Editing a nanobody against bacterial ribonuclease H

The target, bacterial ribonuclease H: MEPGSFVIYSDGSALRNPGPAGCGWVVLSSGKVVYEGFESIGHATNQVAEILAAAHGLNNLPANSSIDVHTDSLYVVQTMKGAFKKKANIEHWVFLDEAVRRHASVRFHHVKGHAGHDMNERADVLANKGSELSRKRLAAGS

The starting nanobody: QVQLVESGGGLVQVGGSLRLSCVVSGSIFRFYNVGWYRQAPGKRREMVADISYGGYTDYAGSVKGRFTISRDNAKKTSYLQMNNVKPEDTGVYYCRLGYYPPYWGQGTQVTVSS

Predicted structure:
């Protein structure tokens, strides 16, 4: 996949806070879904799941792209815009910052509108696949 | 952008040991799960071992107690220590990064001889 302009909808899921958690993301190009994914992240908080969902979404795209990331996490949006300080989850923020630096530009937006909520719901389904996998792996043993 | 390179394969005698490595290039590794899979000719690729980014491991029943998966986040590397190898362990070994979608390496051949 060549560098380009992409829109990501990312969502994190934790079955408890903290608890079995996962990440989901949906990628659009020219208004069409071109890619989607999910990841199991084990035992984590909702906040960690949201950070990692955005980071995984960015890391699964070719470097030097121009990307708009949509999430319903005000924590992620406001922190990445500089309104909130990175006082907790430092290692996770470093990972997201590194993911952002791979690209030509990355902007963060809070999810809005019917189409935005539909895509966020799709990302949520994927995140729940990740958290369910985490639940099964943690239950089977560590 | 992301490349996985397996190494350490080769010829090993029954009952012997071999250590496989999977090095991940690029900036990603830390919060990804790693798996090792194998494929014998004419068979499906099967899971051998898996390690989460937090260190939790899981093994196929056929290798439990003989193989150990590990990871070194600083080196962006996963290892598969193969002990007491058997003829049925022969195949191409692949590492996998992430769950869906996975990144795959090109594989390394392990041949167990009697």

Residues are numbered sequentially along each chain, without an antibody numbering scheme. All structures and outcomes here come from computation, not from experiment.

The site spans a target strand, Tyr35 to Ile41, and nearby helices. The binder's CDR1 loop lies against target His56, Asn59, Glu91 and Phe95. CDR2 reaches Ile41, Arg137 and Leu138, while CDR3 runs along the strand. The starting nanobody is the first running best.

The first design, Tyr99Ser in CDR3, is predicted to improve binding. The tyrosine packs against target Phe38 and Leu133. Serine gives up Leu133 but keeps Phe38 and the backbone hydrogen bond to Glu39, and its hydroxyl adds another bond to Glu39. A small polar side chain seems to suit this edge of the strand. The edit is carried forward.

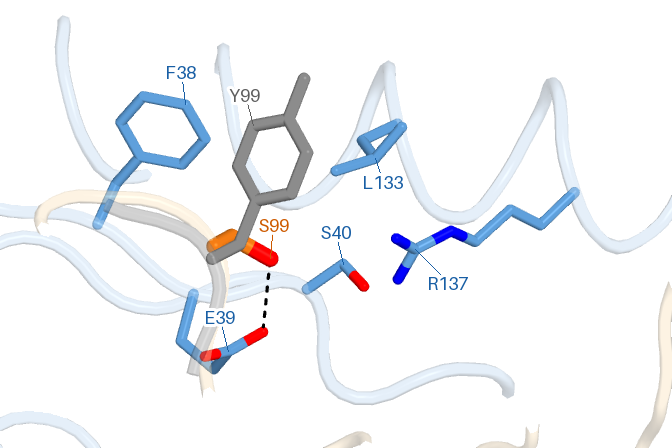
Tyr99Ser near target Phe38, Glu39 and Leu133, with the old side chain gray, the new one orange and target residues blue. Dashes in these pictures mark polar contacts in a single prediction; only those that persist from model to model count as bonds in the text.

Gly54Pro, in CDR2, leaves predicted affinity about unchanged. Glycine has no consistent target contact, and proline only grazes target Ile41, apparently too little to matter. The running best stays.

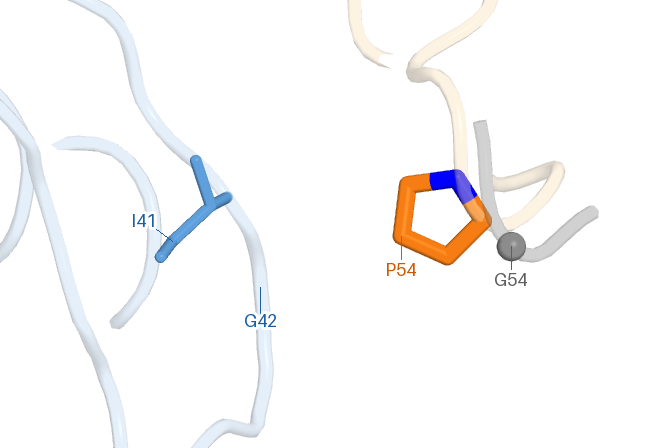
Gly54Pro beside target Ile41 and Gly42.

Tyr100Arg, in CDR3, is expected to hurt greatly and is dropped. The tyrosine lies over target Glu36, Gly37 and Phe38, pairing its backbone with that of Phe38. The arginine design cannot be placed reliably, so its contacts are unknown. A flexible, charged chain may be a poor substitute for a flat ring here.

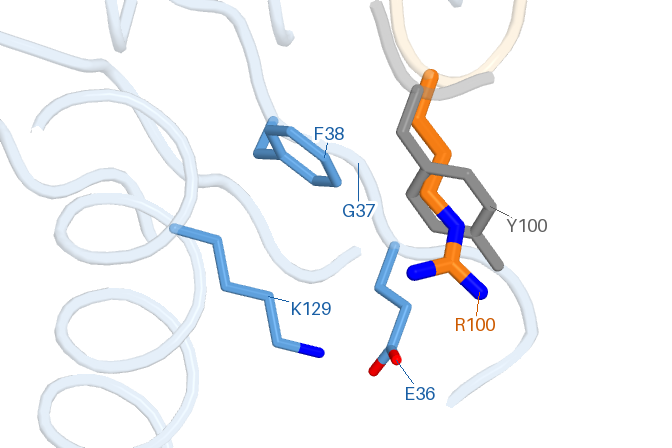
Tyr100Arg near target Glu36, Gly37, Phe38 and Lys129.

With Ile28Phe, in CDR1, predicted binding holds about steady. Isoleucine touches target Asn59, and the larger ring also reaches Phe95 and Arg102. However, binder Ser27 loses a hydrogen bond to Arg102, which may offset the added packing. Isoleucine stays.

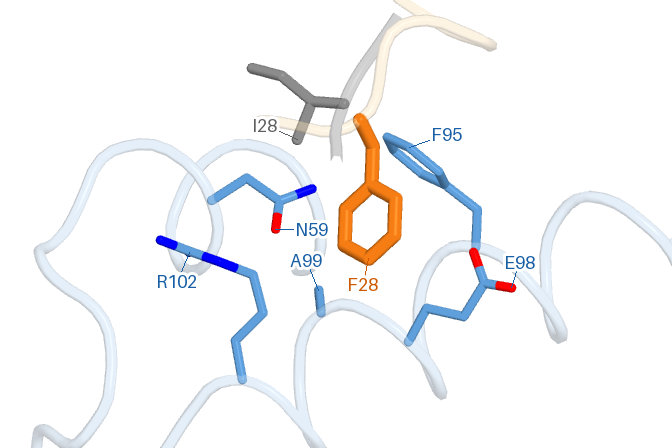
Ile28Phe among target Asn59, Phe95 and Arg102.

Tyr32Trp, also in CDR1, is predicted to be harmless but no help. Tyrosine hydrogen-bonds to target His56 and packs against His56 and Phe95, whereas tryptophan keeps only the His56 packing. Binder Ile28 trades target Asn59 for Phe95 and Glu98, perhaps compensating. The edit is not kept.

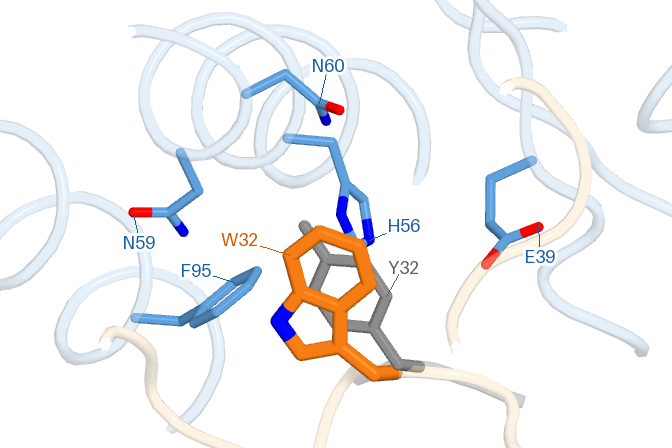
Tyr32Trp near target His56, Asn59, Asn60 and Phe95.

Tyr53Phe + Pro101Ser, in CDR2 and CDR3, is predicted to stabilize the complex greatly. Without its hydroxyl, residue 53 loses a hydrogen bond to the backbone of target Ile41 but still packs against that hydrophobic residue. Ser101, like the proline, only brushes the target. Elsewhere, binder Tyr32 moves its hydrogen bond from target His56 to Asn60 and gains packing on Asn59, while binder Ser27 switches from target Arg102 to Glu98. This resettling of CDR1 may contribute, but neither edit can be credited alone. Both join Ser99 in the running best.

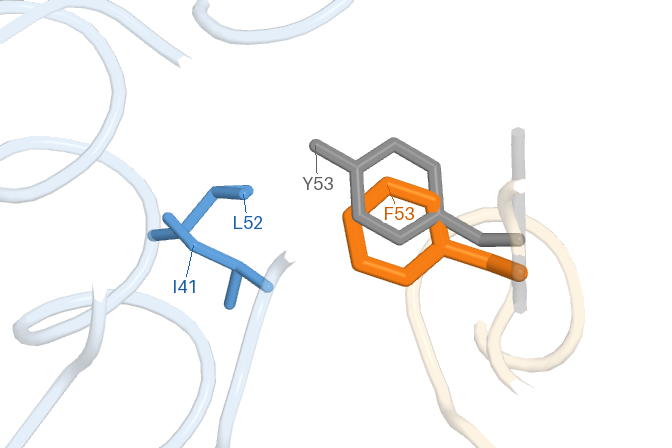
Tyr53Phe beside target Ile41 and Leu52.

Predicted affinity decreases with Phe53Ile. Both side chains pack against target Ile41, so hydrophobicity alone seems insufficient, and a flat ring may fit better than a branched chain. Binder Tyr32 also trades its hydrogen bond to target Asn60 for one to Asn59. Phenylalanine stays.

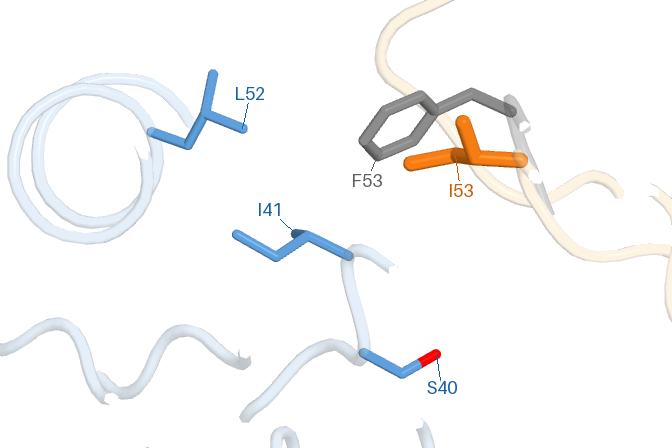
Phe53Ile near target Ser40, Ile41 and Leu52.

Asp58Glu, in CDR2, is predicted to impair binding severely and is discarded. In the running best, Asp58 forms a salt bridge with target Arg137, and glutamate forms one too. The extra methylene might strain the geometry, but the contacts do not explain the loss.

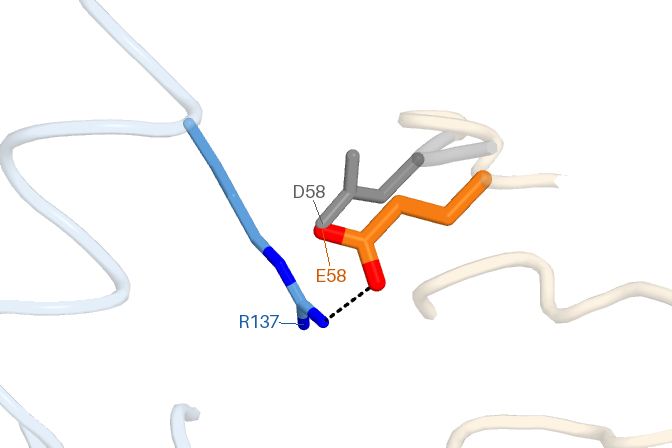
Asp58Glu beside target Arg137.

Asn33Thr + Tyr100Leu, in CDR1 and CDR3, is expected to hurt badly. Asparagine hydrogen-bonds to target Glu39 and the backbone of Ser40, while the shorter threonine bonds only to Glu39. Leucine keeps the backbone bond that Tyr100 now makes to target Tyr35, and still covers Gly37 and Phe38, but loses the packing on Tyr35. Binder Asp58 also loses its salt bridge. Either edit could be responsible, and neither is kept.

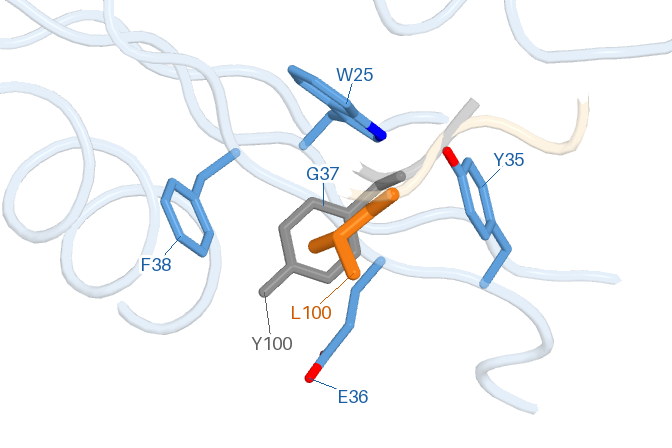
Tyr100Leu against target Trp25 and the strand from Tyr35 to Phe38.

Ser101Trp, in CDR3, brings a large decrease in predicted affinity. Serine only skims target Tyr35 and Asn60, whereas tryptophan packs against Met1, Asn60, Leu61 and Pro62. The binder shifts, and its Phe31 and Tyr32 lose contacts with target His56. The bulky ring seems to gain its own contacts by displacing CDR1. Serine stays.

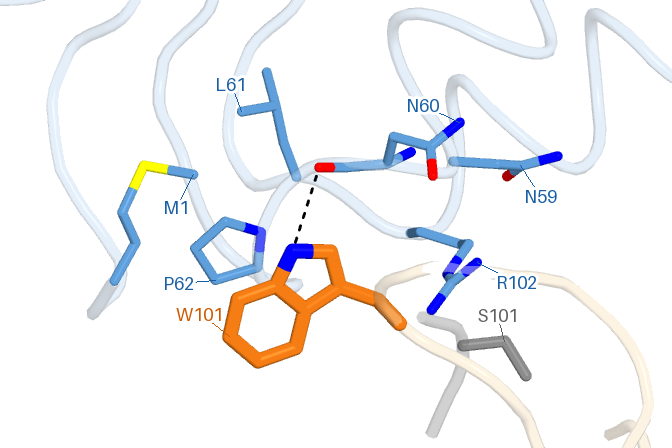
Ser101Trp near target Met1, Asn60, Leu61 and Pro62, with the old binder overlaid on the new pose.

Tyr32Phe + Ser99Gly is predicted to be very harmful and is set aside. No dependable pose emerges. Phenylalanine lacks the hydroxyl that bonds Tyr32 to target Asn60, and glycine could loosen the CDR3 backbone where Ser99 bonds to target Glu39. These possible costs cannot be separated.

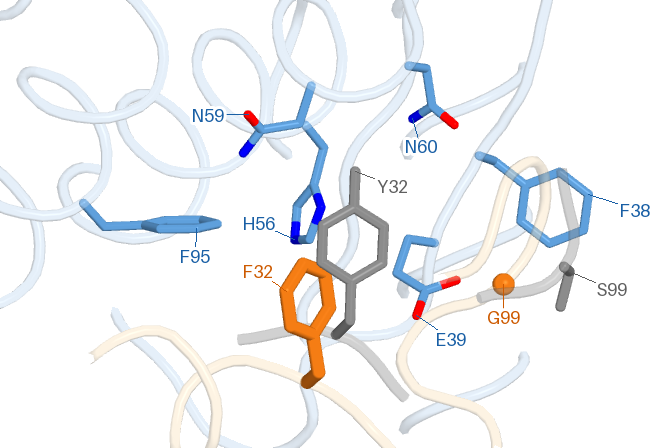
Tyr32Phe + Ser99Gly near target Phe38, Glu39, His56, Asn60 and Phe95.

Tyr56Gly + Ser99Arg, in CDR2 and CDR3, is predicted to destabilize the complex greatly. Glycine removes the ring that packs against target Leu138 and only grazes Arg137. Arginine, despite its opposite charge to target Glu39, loses serine's backbone bond there and finds no lasting partner. The binder shifts, and its Tyr32 lets go of target Asn59 and Asn60. Lost packing, added bulk or both may be responsible, and the running best stands.

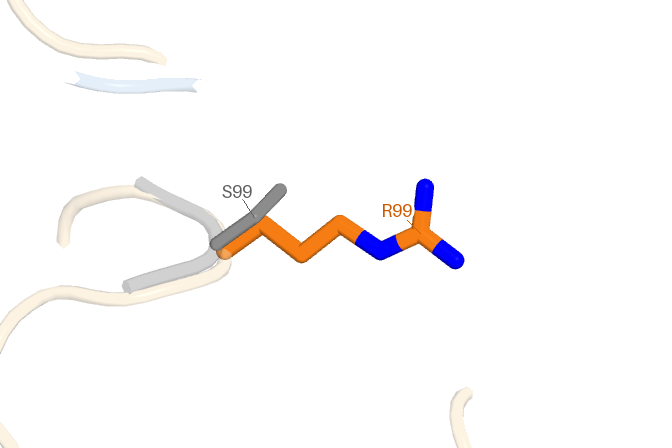
Ser99Arg, with the old binder overlaid on the new pose and no target residue near enough to draw.

Asp50Glu + Ser99Asp, in CDR2 and CDR3, is expected to hurt. Residue 50 keeps its salt bridge to target Arg137. Asp99 retains the backbone bond to target Glu39 and gains a bond to Ser40 and its own bridge to Arg137, but puts negative charge next to Glu39. Binder Asp58 meanwhile loses Arg137. Repulsion and competition among the acids are plausible causes, though neither edit is isolated. Both are dropped.

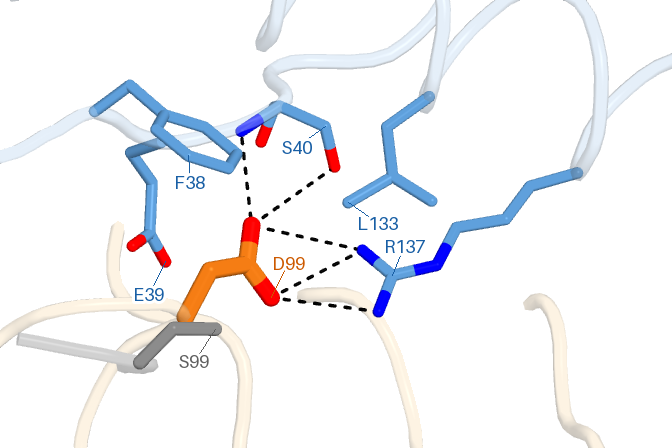
Ser99Asp near target Glu39, Ser40 and Arg137.

For Tyr100Leu + Tyr103Thr, both in CDR3, predicted affinity decreases sharply. The edits remove one ring from the target strand and another that packs against target Asn59 and hydrogen-bonds to its backbone and to Arg102. The smaller side chains may not span these surfaces, but without a trustworthy pose their contacts and separate effects are unknown. Both tyrosines stay.

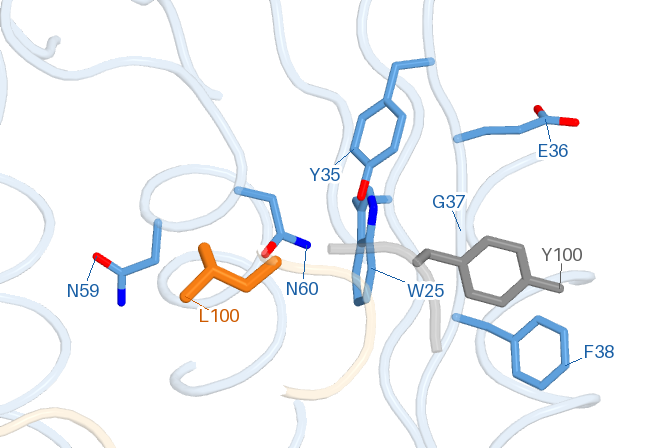
Tyr100Leu near target Trp25 and Tyr35 to Phe38, with the variant overlaid on the earlier pose.

Phe53Lys is predicted to impair binding greatly and is not kept. Lysine still packs against target Ile41 and adds a hydrogen bond to its backbone, but binder Phe31 loses its packing on target Leu52. As with isoleucine, the missing ring may matter, and a charge in this hydrophobic spot probably adds to the cost.

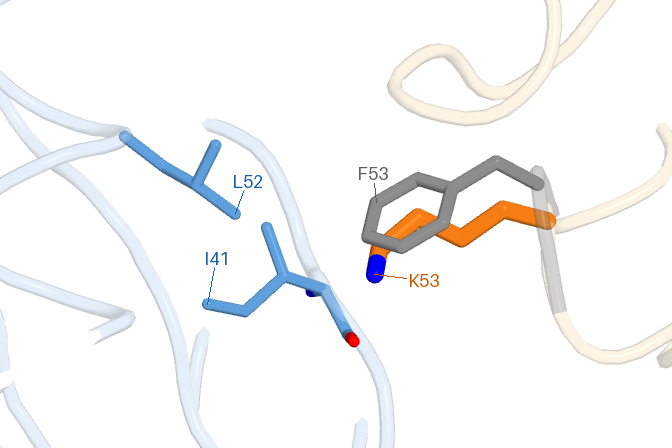
Phe53Lys beside target Ile41 and Leu52.

Tyr32Trp, now made on the running best that carries Phe53 and Ser101, is predicted to be very harmful and is dropped. Tryptophan preserves the packing on target His56, Asn59 and Phe95 but loses the hydrogen bond to Asn60. Binder Ser27 and Tyr103 also lose their bonds to target Glu98 and Arg102, respectively. The same edit was neutral before Tyr32 engaged Asn60, which suggests that its cost depends on the surrounding arrangement.

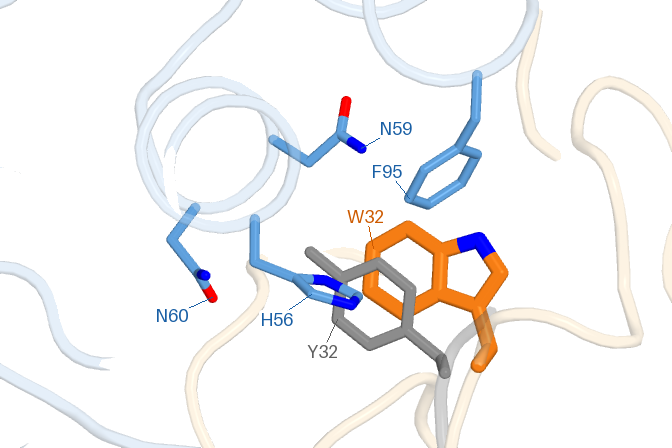
Tyr32Trp among target His56, Asn59, Asn60 and Phe95.

The best design overall is Tyr53Phe + Ser99 + Ser101, that is, the starting nanobody with the Tyr99Ser, Tyr53Phe and Pro101Ser edits. Its interface is confidently modelled, and its predicted binding is far better than at the start.

Its sequence is: QVQLVESGGGLVQVGGSLRLSCVVSGSIFRFYNVGWYRQAPGKRREMVADISFGGYTDYAGSVKGRFTISRDNAKKTSYLQMNNVKPEDTGVYYCRLGSYSPYWGQGTQVTVSS

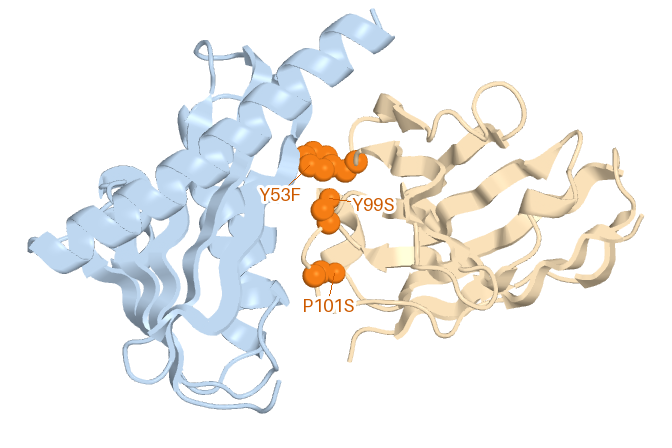
The whole complex, with the target pale blue, the binder pale orange and the side chains that differ from the start as orange spheres.

Along the target strand, the predictions favor a small polar serine at binder position 99 and tyrosine at 100, both hydrogen-bonded through their backbones. They favor an aromatic ring at 53 against target Ile41 and a small residue at 101. On the helices, they favor binder Tyr32, which packs against target His56 and Phe95 while bonding to Asn60, and the short acid Asp58, which shares target Arg137 with binder Asp50.

Binder Arg30, which pairs with target Glu91, and Phe31, which packs among Leu52, His92 and Phe95, also carry the modelled interface but were never edited. Binder Asn33, Tyr56 and Tyr103 appear worth keeping, although they and Asp50 were changed only in pairs.

The predictions disfavor arginine at 100, isoleucine or lysine at 53, glutamate at 58, tryptophan at 101, and tryptophan at 32 once the Asn60 bond is in place. Less certainly, they argue against charge or glycine at 99. Extra contacts do not ensure better predicted binding on this surface, especially when they displace existing ones.